Fitting a nanobody to a winged helix DNA-binding protein

How can a binder satisfy charged side chains that prefer water while covering the oily surface beside them? This mostly helical site on a winged helix DNA-binding protein from Actinomycetes posed that problem, with arginines and aspartates lying near phenylalanine, valine and leucine. Every structure and binding outcome described here was predicted by computation, and none was measured.

Target sequence: MSQERDPLTTELAHLVHQVADRLRAEFRRAAGRLELPVTQAALLARLEEPTPMRALAEVLSCDASHVTGIVDGLERRGLVERRAAPKDRRVKLVALTDEGRRRRAELAEIHRSYTASVFALPEEERRALRELLGRVAAGLDAAR

Starting nanobody: EVQLVESGGGLVQAGGSLRLSCVASGILFYFAILAWYRQPPGNERDWVATIDGSRTSYADSVKGRFTVSRDNAKNTLYLQMNSLEPEDTATYYCWDKDDKIWGQGTLVTVSS

The predicted pose of the binder on its target:
């Protein structure tokens, strides 16, 4: 089976990797524009609400000690702060500061401008692509 | 703690092959730009290969003989070294560009 792969599936996988590599590169470029290490930018982009340290480790798929280092870097820049959780003071939450929210929005805008050319297709085709990719992604979750 | 641990070095005859591994722990591996460097005895570290996502690049001296690859599920960077020559003798290090962290190195000796 694996040695008799569907050539179309192989081609699609290759194309997806190429697009993903470009999106990764553009995110790194956006982070560089803001003089942020890409790891700090990645956490900043994912921090939508006050979040426990352990949950951030899971979201970023990295070690808790590495998350601590990333958070320390963001805190030194004044972009995040640590707070005790309202319902359990033993739990530390990482939250955006006002400057953190501004920088996160700026990062998103720069990243969006860099990725605009990645999906430079007619609107109808972009909507079709969204539908197809969404179906593929849903199938992967179901097959889990 | 962020750590890079190389393994797979050893003694090999010229013309032989060897595969080095670098296990990365605690880093954001998906976004990492990772590289192999080598330090020949008595010399400075020289760049060997870089991998950024699925894109790879190589020093001229190893192009066509060495292949860098990665396995995101295992947080592992590889260097496949083929057609080894005595000039490839060096301590090989993996390097994480974003965290600016080096591994401890693994010694490769290529004998005639």
């Amino acid at each position: 089976m694996s040695q008799e792969r569907d050539p179309l599936t192989t081609e699609l996988a290759h194309l997806v990797h190429q697009v993903a590599d470009r999106l990764r590169a553009e995110f790194r470029r956006a982070a560089g524009r803001l003089e942020l290490p890409v790891t700090q930018a990645a956490l900043l982009a994912r921090l939508e609400e006050p979040t426990p340290m352990r949950a951030l480790a899971e979201v970023l798929s990295c070690d808790a000690s590495h998350v601590t280092g990333i958070v320390d870097g963001l805190e030194r820049r004044g972009l995040v702060e640590r707070r005790a959780a309202p319902k359990d003071r033993r739990v530390k939450l990482v939250a955006l500061t006002d400057e953190g929210r501004r920088r996160r929005a700026e990062l998103a805008e720069i990243h969006r401008s860099y990725t605009a050319s990645v999906f430079a297709l007619p609107e109808e085709e972009r909507r079709a692509l969204r539908e197809l990719l969404g179906r593929v992604a849903a199938g992967l979750d179901a097959a889990r | 703690e962020v750590q890079l641990v190389e393994s797979g070095g050893g003694l090999v005859q010229a013309g032989g092959s060897l595969r080095l591994s670098c296990v990365a722990s605690g880093i954001l591996f998906y976004f990492a730009i990772l590289a192999w460097y080598r330090q020949p005895p008595g010399n400075e570290r020289d760049w060997v290969a870089t991998i950024d996502g699925s894109r790879t690049s190589y020093a001229d001296s190893v192009k066509g003989r060495f292949t860098v690859s990665r396995d995101n599920a295992k947080n592992t960077l590889y260097l496949q070294m083929n057609s080894l020559e005595p000039e490839d003798t060096a301590t090989y290090y993996c390097w994480d560009k974003d965290d600016k962290i080096w591994g401890q190195g693994t010694l490769v000796t290529v004998s005639s």

Residues are numbered sequentially along each chain, without an antibody numbering scheme. Each round altered the working design, the best nanobody so far, in its binding loops (CDR1 to CDR3) and was judged against it.

Round 1 changed phenylalanine 31 to tryptophan in CDR1. The phenylalanine lay against target Phe27, Val38 and Ala42 and made backbone hydrogen bonds to target Arg24 and Arg28. Computed binding went up, and the replacement was kept. Trp31 preserved those contacts and also packed against Arg24, so its larger ring probably filled the patch better. Nanobody Leu28 now reached target Ile70, and nanobody Ala32 gained a backbone hydrogen bond to Arg24.

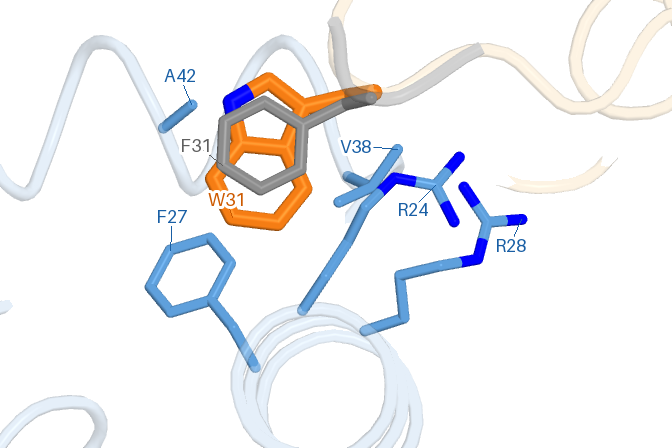
Phenylalanine 31 (old side chain, gray) to tryptophan (new, orange), with target Arg24, Phe27, Val38 and Ala42 in blue. Here and below, any dashes link polar atoms that lie close in one sampled model; a bond that most other predictions lack is treated as absent in the text.

Round 2 changed aspartate 98 to glutamine in CDR3, where the aspartate formed a salt bridge with target Arg28. The predicted effect was negative. The variant could not be placed reliably, but a neutral amide would be expected to give up that charge pairing.

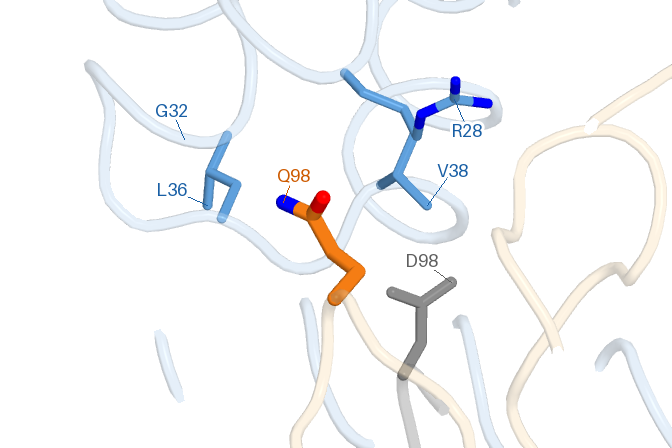
Aspartate 98 to glutamine, with target Arg28, Leu36 and Val38.

In round 3, the replacement was aspartate 52 to glutamate, at a CDR2 position salt-bridged to target Arg24. The calculation disfavored it. Glu52 only grazed target Asp21 and Arg28, and nanobody Trp31 and Ala32 lost their backbone hydrogen bonds to Arg24. New salt bridges, from nanobody Glu1 and Arg55 to target Arg76 and Asp21 respectively, apparently could not compensate for an acid of unsuitable length.

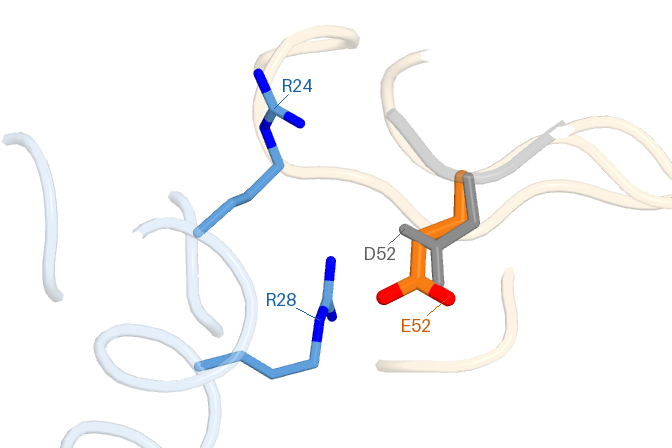
Aspartate 52 to glutamate, with target Arg24 and Arg28.

Round 4 changed alanine 32 to glutamate in CDR1. The alanine had offered a backbone hydrogen bond to target Arg24. The result was a predicted gain, and Glu32 joined the working design. It kept that bond and added one to target Thr39, which also gained a backbone bond with nanobody Leu28. Engaging this polar residue plausibly outweighed the backbone bonds lost from nanobody Gly26 and Trp31 to target His66 and Arg24.

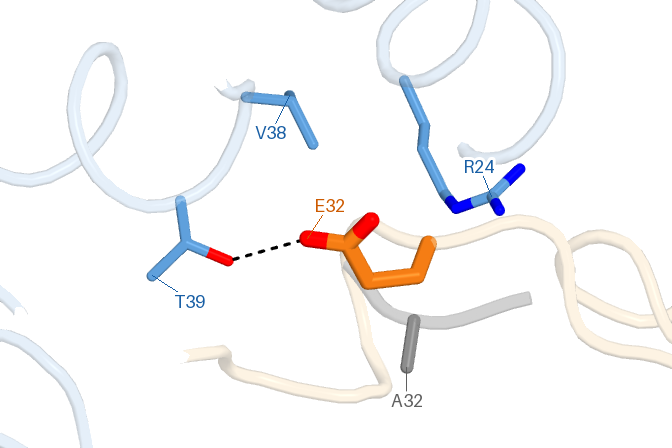
Alanine 32 to glutamate, with target Arg24, Val38 and Thr39.

Round 5 combined glutamate 32 to isoleucine with aspartate 52 to glutamine. Both acids contacted target Arg24, and Glu32 also bonded to target Thr39. Computed binding went down sharply, leaving no dependable model of the complex. Removing negative charge beside an arginine was a likely cause, though the blame could not be divided.

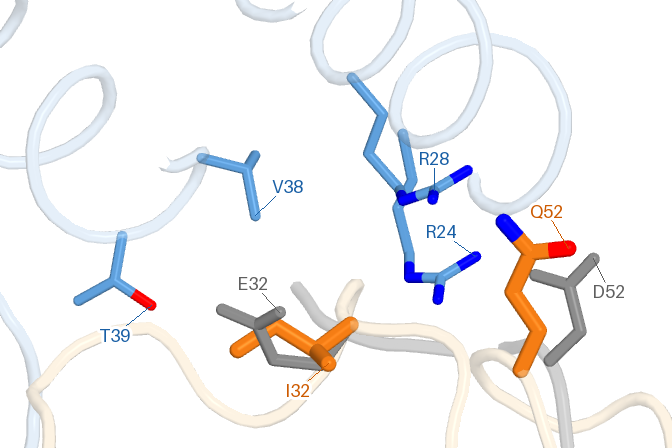
Glutamate 32 to isoleucine and aspartate 52 to glutamine, laid onto the earlier pose near target Arg24 and Thr39.

Round 6 returned tryptophan 31 to phenylalanine. The tryptophan rested on target Arg24, Phe27, Val38 and Ala42. This was predicted to destabilize the complex. Phe31 retained the nonpolar partners and made a backbone hydrogen bond to Arg24 but no longer packed against it, again suggesting that the broader ring mattered.

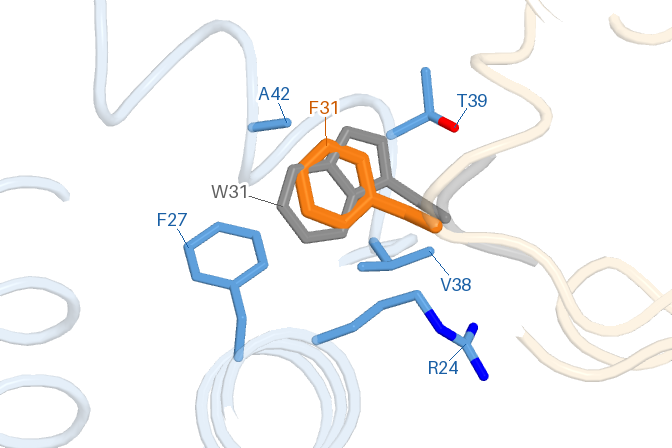
Tryptophan 31 to phenylalanine, with target Arg24, Phe27, Val38 and Ala42.

Round 7 paired aspartate 52 to glutamate with arginine 55 to glycine, both in CDR2. Asp52 bridged to target Arg24, while Arg55 only brushed target Asp21. A predicted loss followed. Glu52 paired with target Arg28 instead, and nanobody Glu32 lost its backbone bond to Arg24. As in round 3, the longer acid seemed to miss its partner, although the glycine's share was unknown.

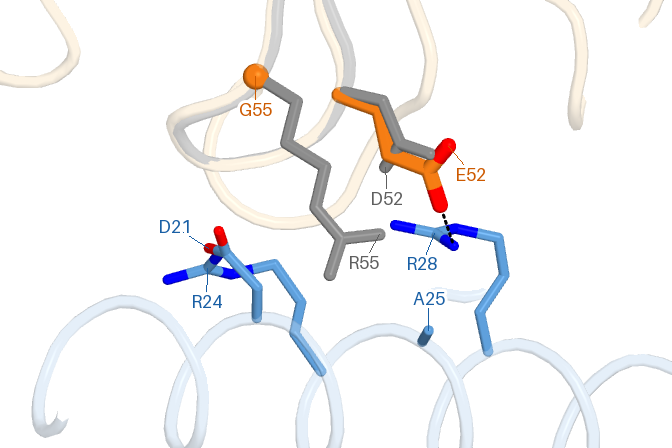
Aspartate 52 to glutamate and arginine 55 to glycine, with target Asp21, Arg24 and Arg28.

Round 8 changed tryptophan 31 to aspartate, replacing the ring that covered target Arg24, Phe27, Val38 and Ala42. The calculation strongly disfavored this and found no trustworthy placement. Despite the nearby arginines, a small charged group probably suited the nonpolar patch poorly.

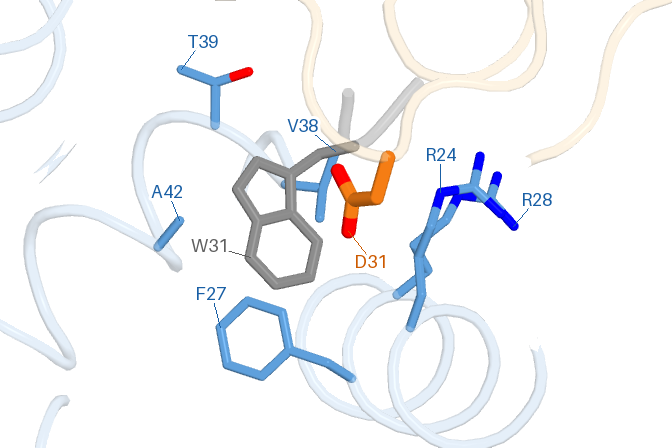
Tryptophan 31 to aspartate, laid onto the earlier pose near target Arg24, Phe27 and Val38.

Round 9 joined tryptophan 31 to phenylalanine with arginine 55 to leucine. Trp31 occupied that same patch, and Arg55 had marginal contact with target Asp21. The predicted loss was large, and the binding geometry was uncertain. Phenylalanine alone had cost less, hinting that leucine added to the damage in this combination.

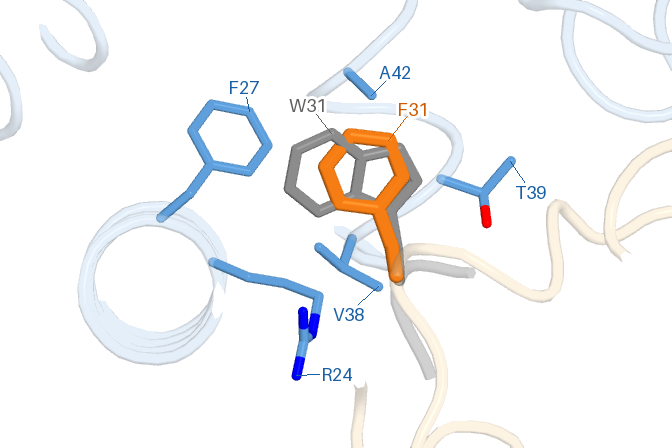
Tryptophan 31 to phenylalanine, with target Phe27, Val38 and Ala42.

Round 10 changed phenylalanine 29 to valine in CDR1 and lysine 100 to glutamate in CDR3. Neither old residue touched the target consistently. Computed binding went up greatly, and both replacements were carried forward. The new residues also lacked steady contacts, but nanobody Trp31 regained its backbone bond to target Arg24, and the framework's Arg70 no longer sat near that like charge. Loop shape or a more negative overall charge may have helped; direct contacts did not explain the gain, and neither replacement was tested alone.

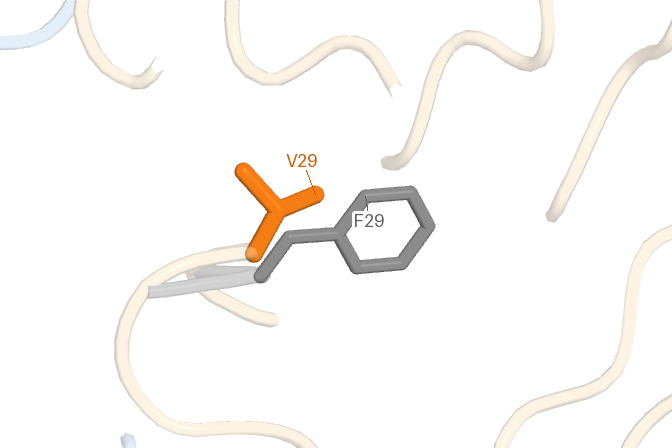
Phenylalanine 29 to valine, with no target residue close enough to draw.

Round 11 took isoleucine 33 to asparagine in CDR1, where the isoleucine leaned on target Arg28. The predicted effect was strongly negative. Asn33 scarcely reached Arg28, although nanobody Asp52 gained a salt bridge to it and nanobody Asn75 a hydrogen bond to target His66. Arginine has a hydrocarbon stem, which probably preferred a nonpolar neighbor.

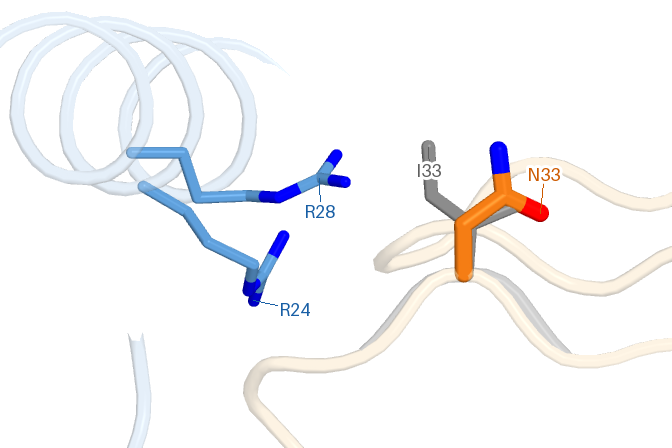
Isoleucine 33 to asparagine, with target Arg24 and Arg28.

In round 12, glycine 53 to aspartate altered a CDR2 residue in faint contact with target Asp21 and Arg24. This was predicted to destabilize the complex severely. No reliable structure emerged, so crowding, repulsion from Asp21 and loop strain all remained possible causes.

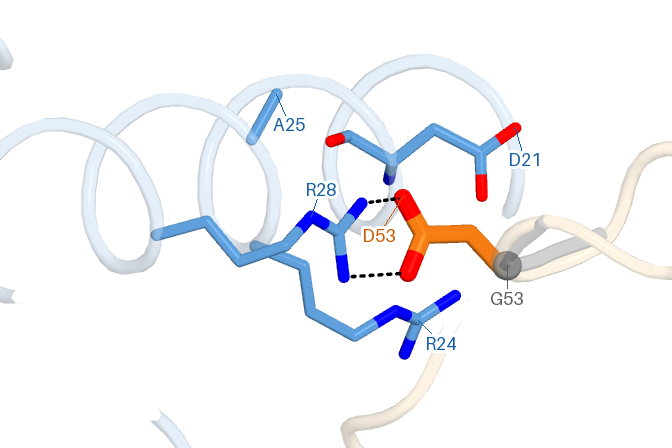
Glycine 53 to aspartate, with target Asp21, Arg24 and Arg28.

Round 13 changed tyrosine 30 to asparagine in CDR1. The tyrosine packed against target Arg24 and shared a backbone hydrogen bond with it. Computed binding fell steeply. Asn30 hardly met Arg24, and nanobody Trp31, Glu32 and Asp52 lost their polar links to it, suggesting that the ring had held the arginine in position for its neighbors.

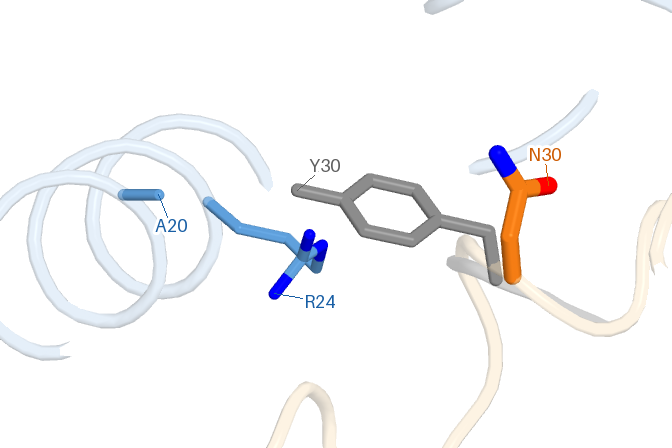
Tyrosine 30 to asparagine, with target Ala20 and Arg24.

Round 14 combined isoleucine 27 to glutamine in CDR1 with arginine 55 to alanine. Ile27 skimmed target Thr39 and Ile70, as Arg55 did target Asp21. The pair was heavily disfavored by the calculation and could not be positioned with confidence. Such light contacts did not explain so large a loss.

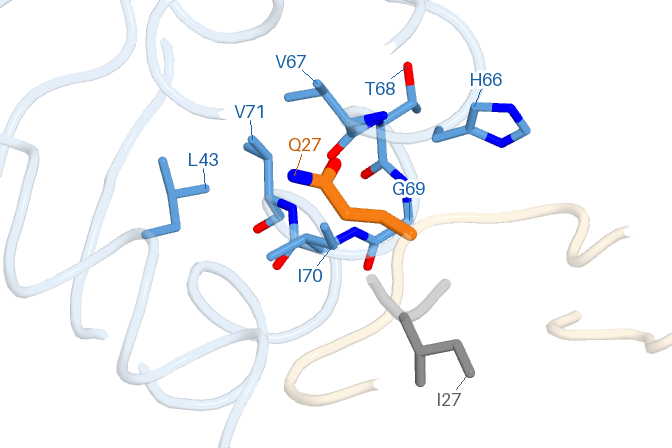
Isoleucine 27 to glutamine, laid onto the earlier pose near target His66 and Ile70.

Round 15 changed aspartate 52 to asparagine at the salt bridge to target Arg24. A large predicted loss resulted, with no credible bound arrangement. Asparagine keeps roughly the size without the charge, whereas glutamate had kept the charge with extra length, so the position appeared to need both features of aspartate.

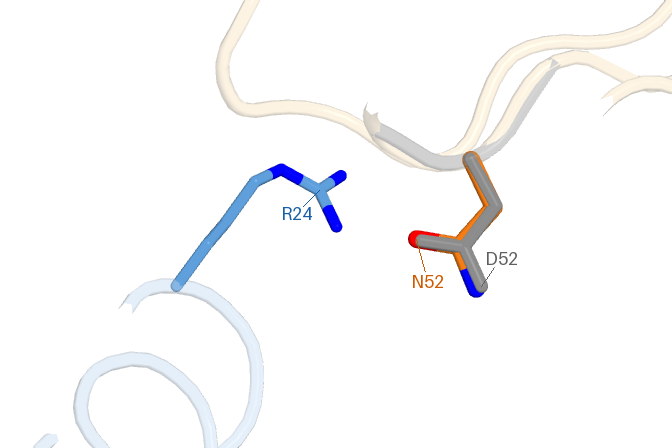
Aspartate 52 to asparagine, laid onto the earlier pose near target Arg24.

Round 16 took tyrosine 30 to tryptophan, exchanging the ring that lay against target Arg24. Computed binding dropped a long way. Trp30 retained both the packing and the backbone hydrogen bond, so the contacts left this result unexplained.

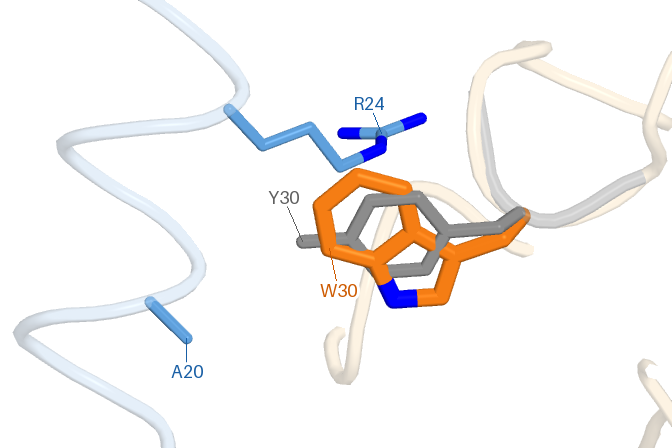
Tyrosine 30 to tryptophan, with target Ala20 and Arg24.

Round 17 changed glycine 26 to isoleucine in CDR1, where glycine lightly touched target Thr39, His66, Gly69 and Ile70. The predicted effect was severely negative, and the model settled on no reliable orientation. A branched side chain may have lacked room or restricted the loop's backbone.

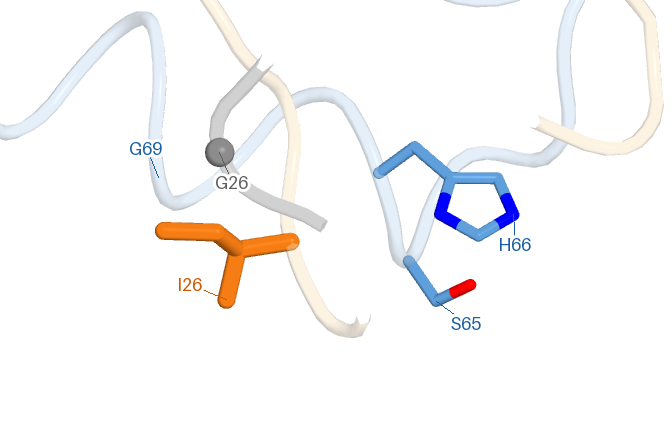
Glycine 26 to isoleucine, laid onto the earlier pose near target Ser65, His66 and Gly69.

Round 18 combined tyrosine 30 to tryptophan with tryptophan 31 to phenylalanine. Both old rings contacted target Arg24, and Trp31 also covered the nonpolar patch. The calculation strongly disfavored the pair and gave no dependable complex. Each replacement had lost ground alone, and moving the larger ring one position evidently offered no rescue.

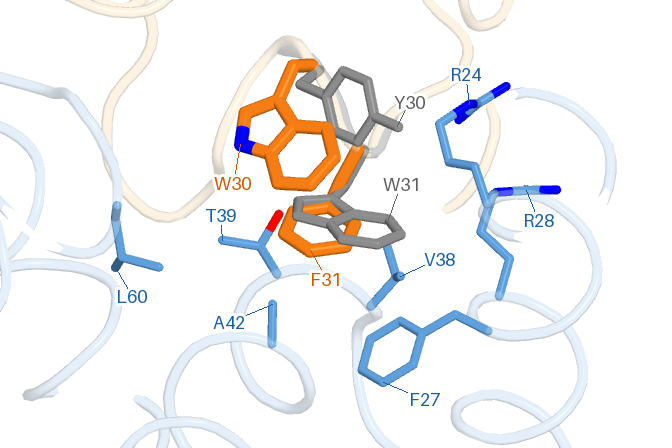
Tyrosine 30 to tryptophan and tryptophan 31 to phenylalanine, with target Arg24, Phe27, Val38 and Ala42.

The best design overall came from round 10 and carried Val29, Trp31, Glu32 and Glu100. It showed a large predicted gain over the start, with moderate confidence in its modelled interface.

Final nanobody: EVQLVESGGGLVQAGGSLRLSCVASGILVYWEILAWYRQPPGNERDWVATIDGSRTSYADSVKGRFTVSRDNAKNTLYLQMNSLEPEDTATYYCWDKDDEIWGQGTLVTVSS

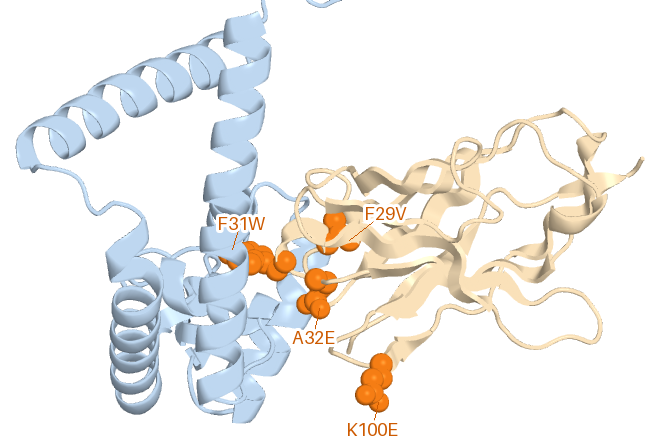
The final complex, with the target pale blue, the nanobody pale orange and side chains that differ from the start as orange spheres.

The predictions favored a binder that surrounded target Arg24 and Arg28 with both packing and opposite charge: nanobody Tyr30 and the short acid Asp52 for the first, nonpolar Ile33 and acidic Asp98 for the second. They preferred tryptophan at position 31 over target Phe27, Val38 and Ala42, and glutamate at 32 beside target Thr39. Val29 and Glu100 were favored as a pair. Nanobody Leu28 and Ser54, never varied, extended the modelled interface toward target Leu60 and Asp21 respectively. The changes to avoid, by these predictions, were neutralizing the salt-bridging acids, lengthening Asp52, shrinking Trp31, making position 33 polar, exchanging Tyr30 for asparagine or tryptophan, and putting bulk at Gly26 or an acid at Gly53.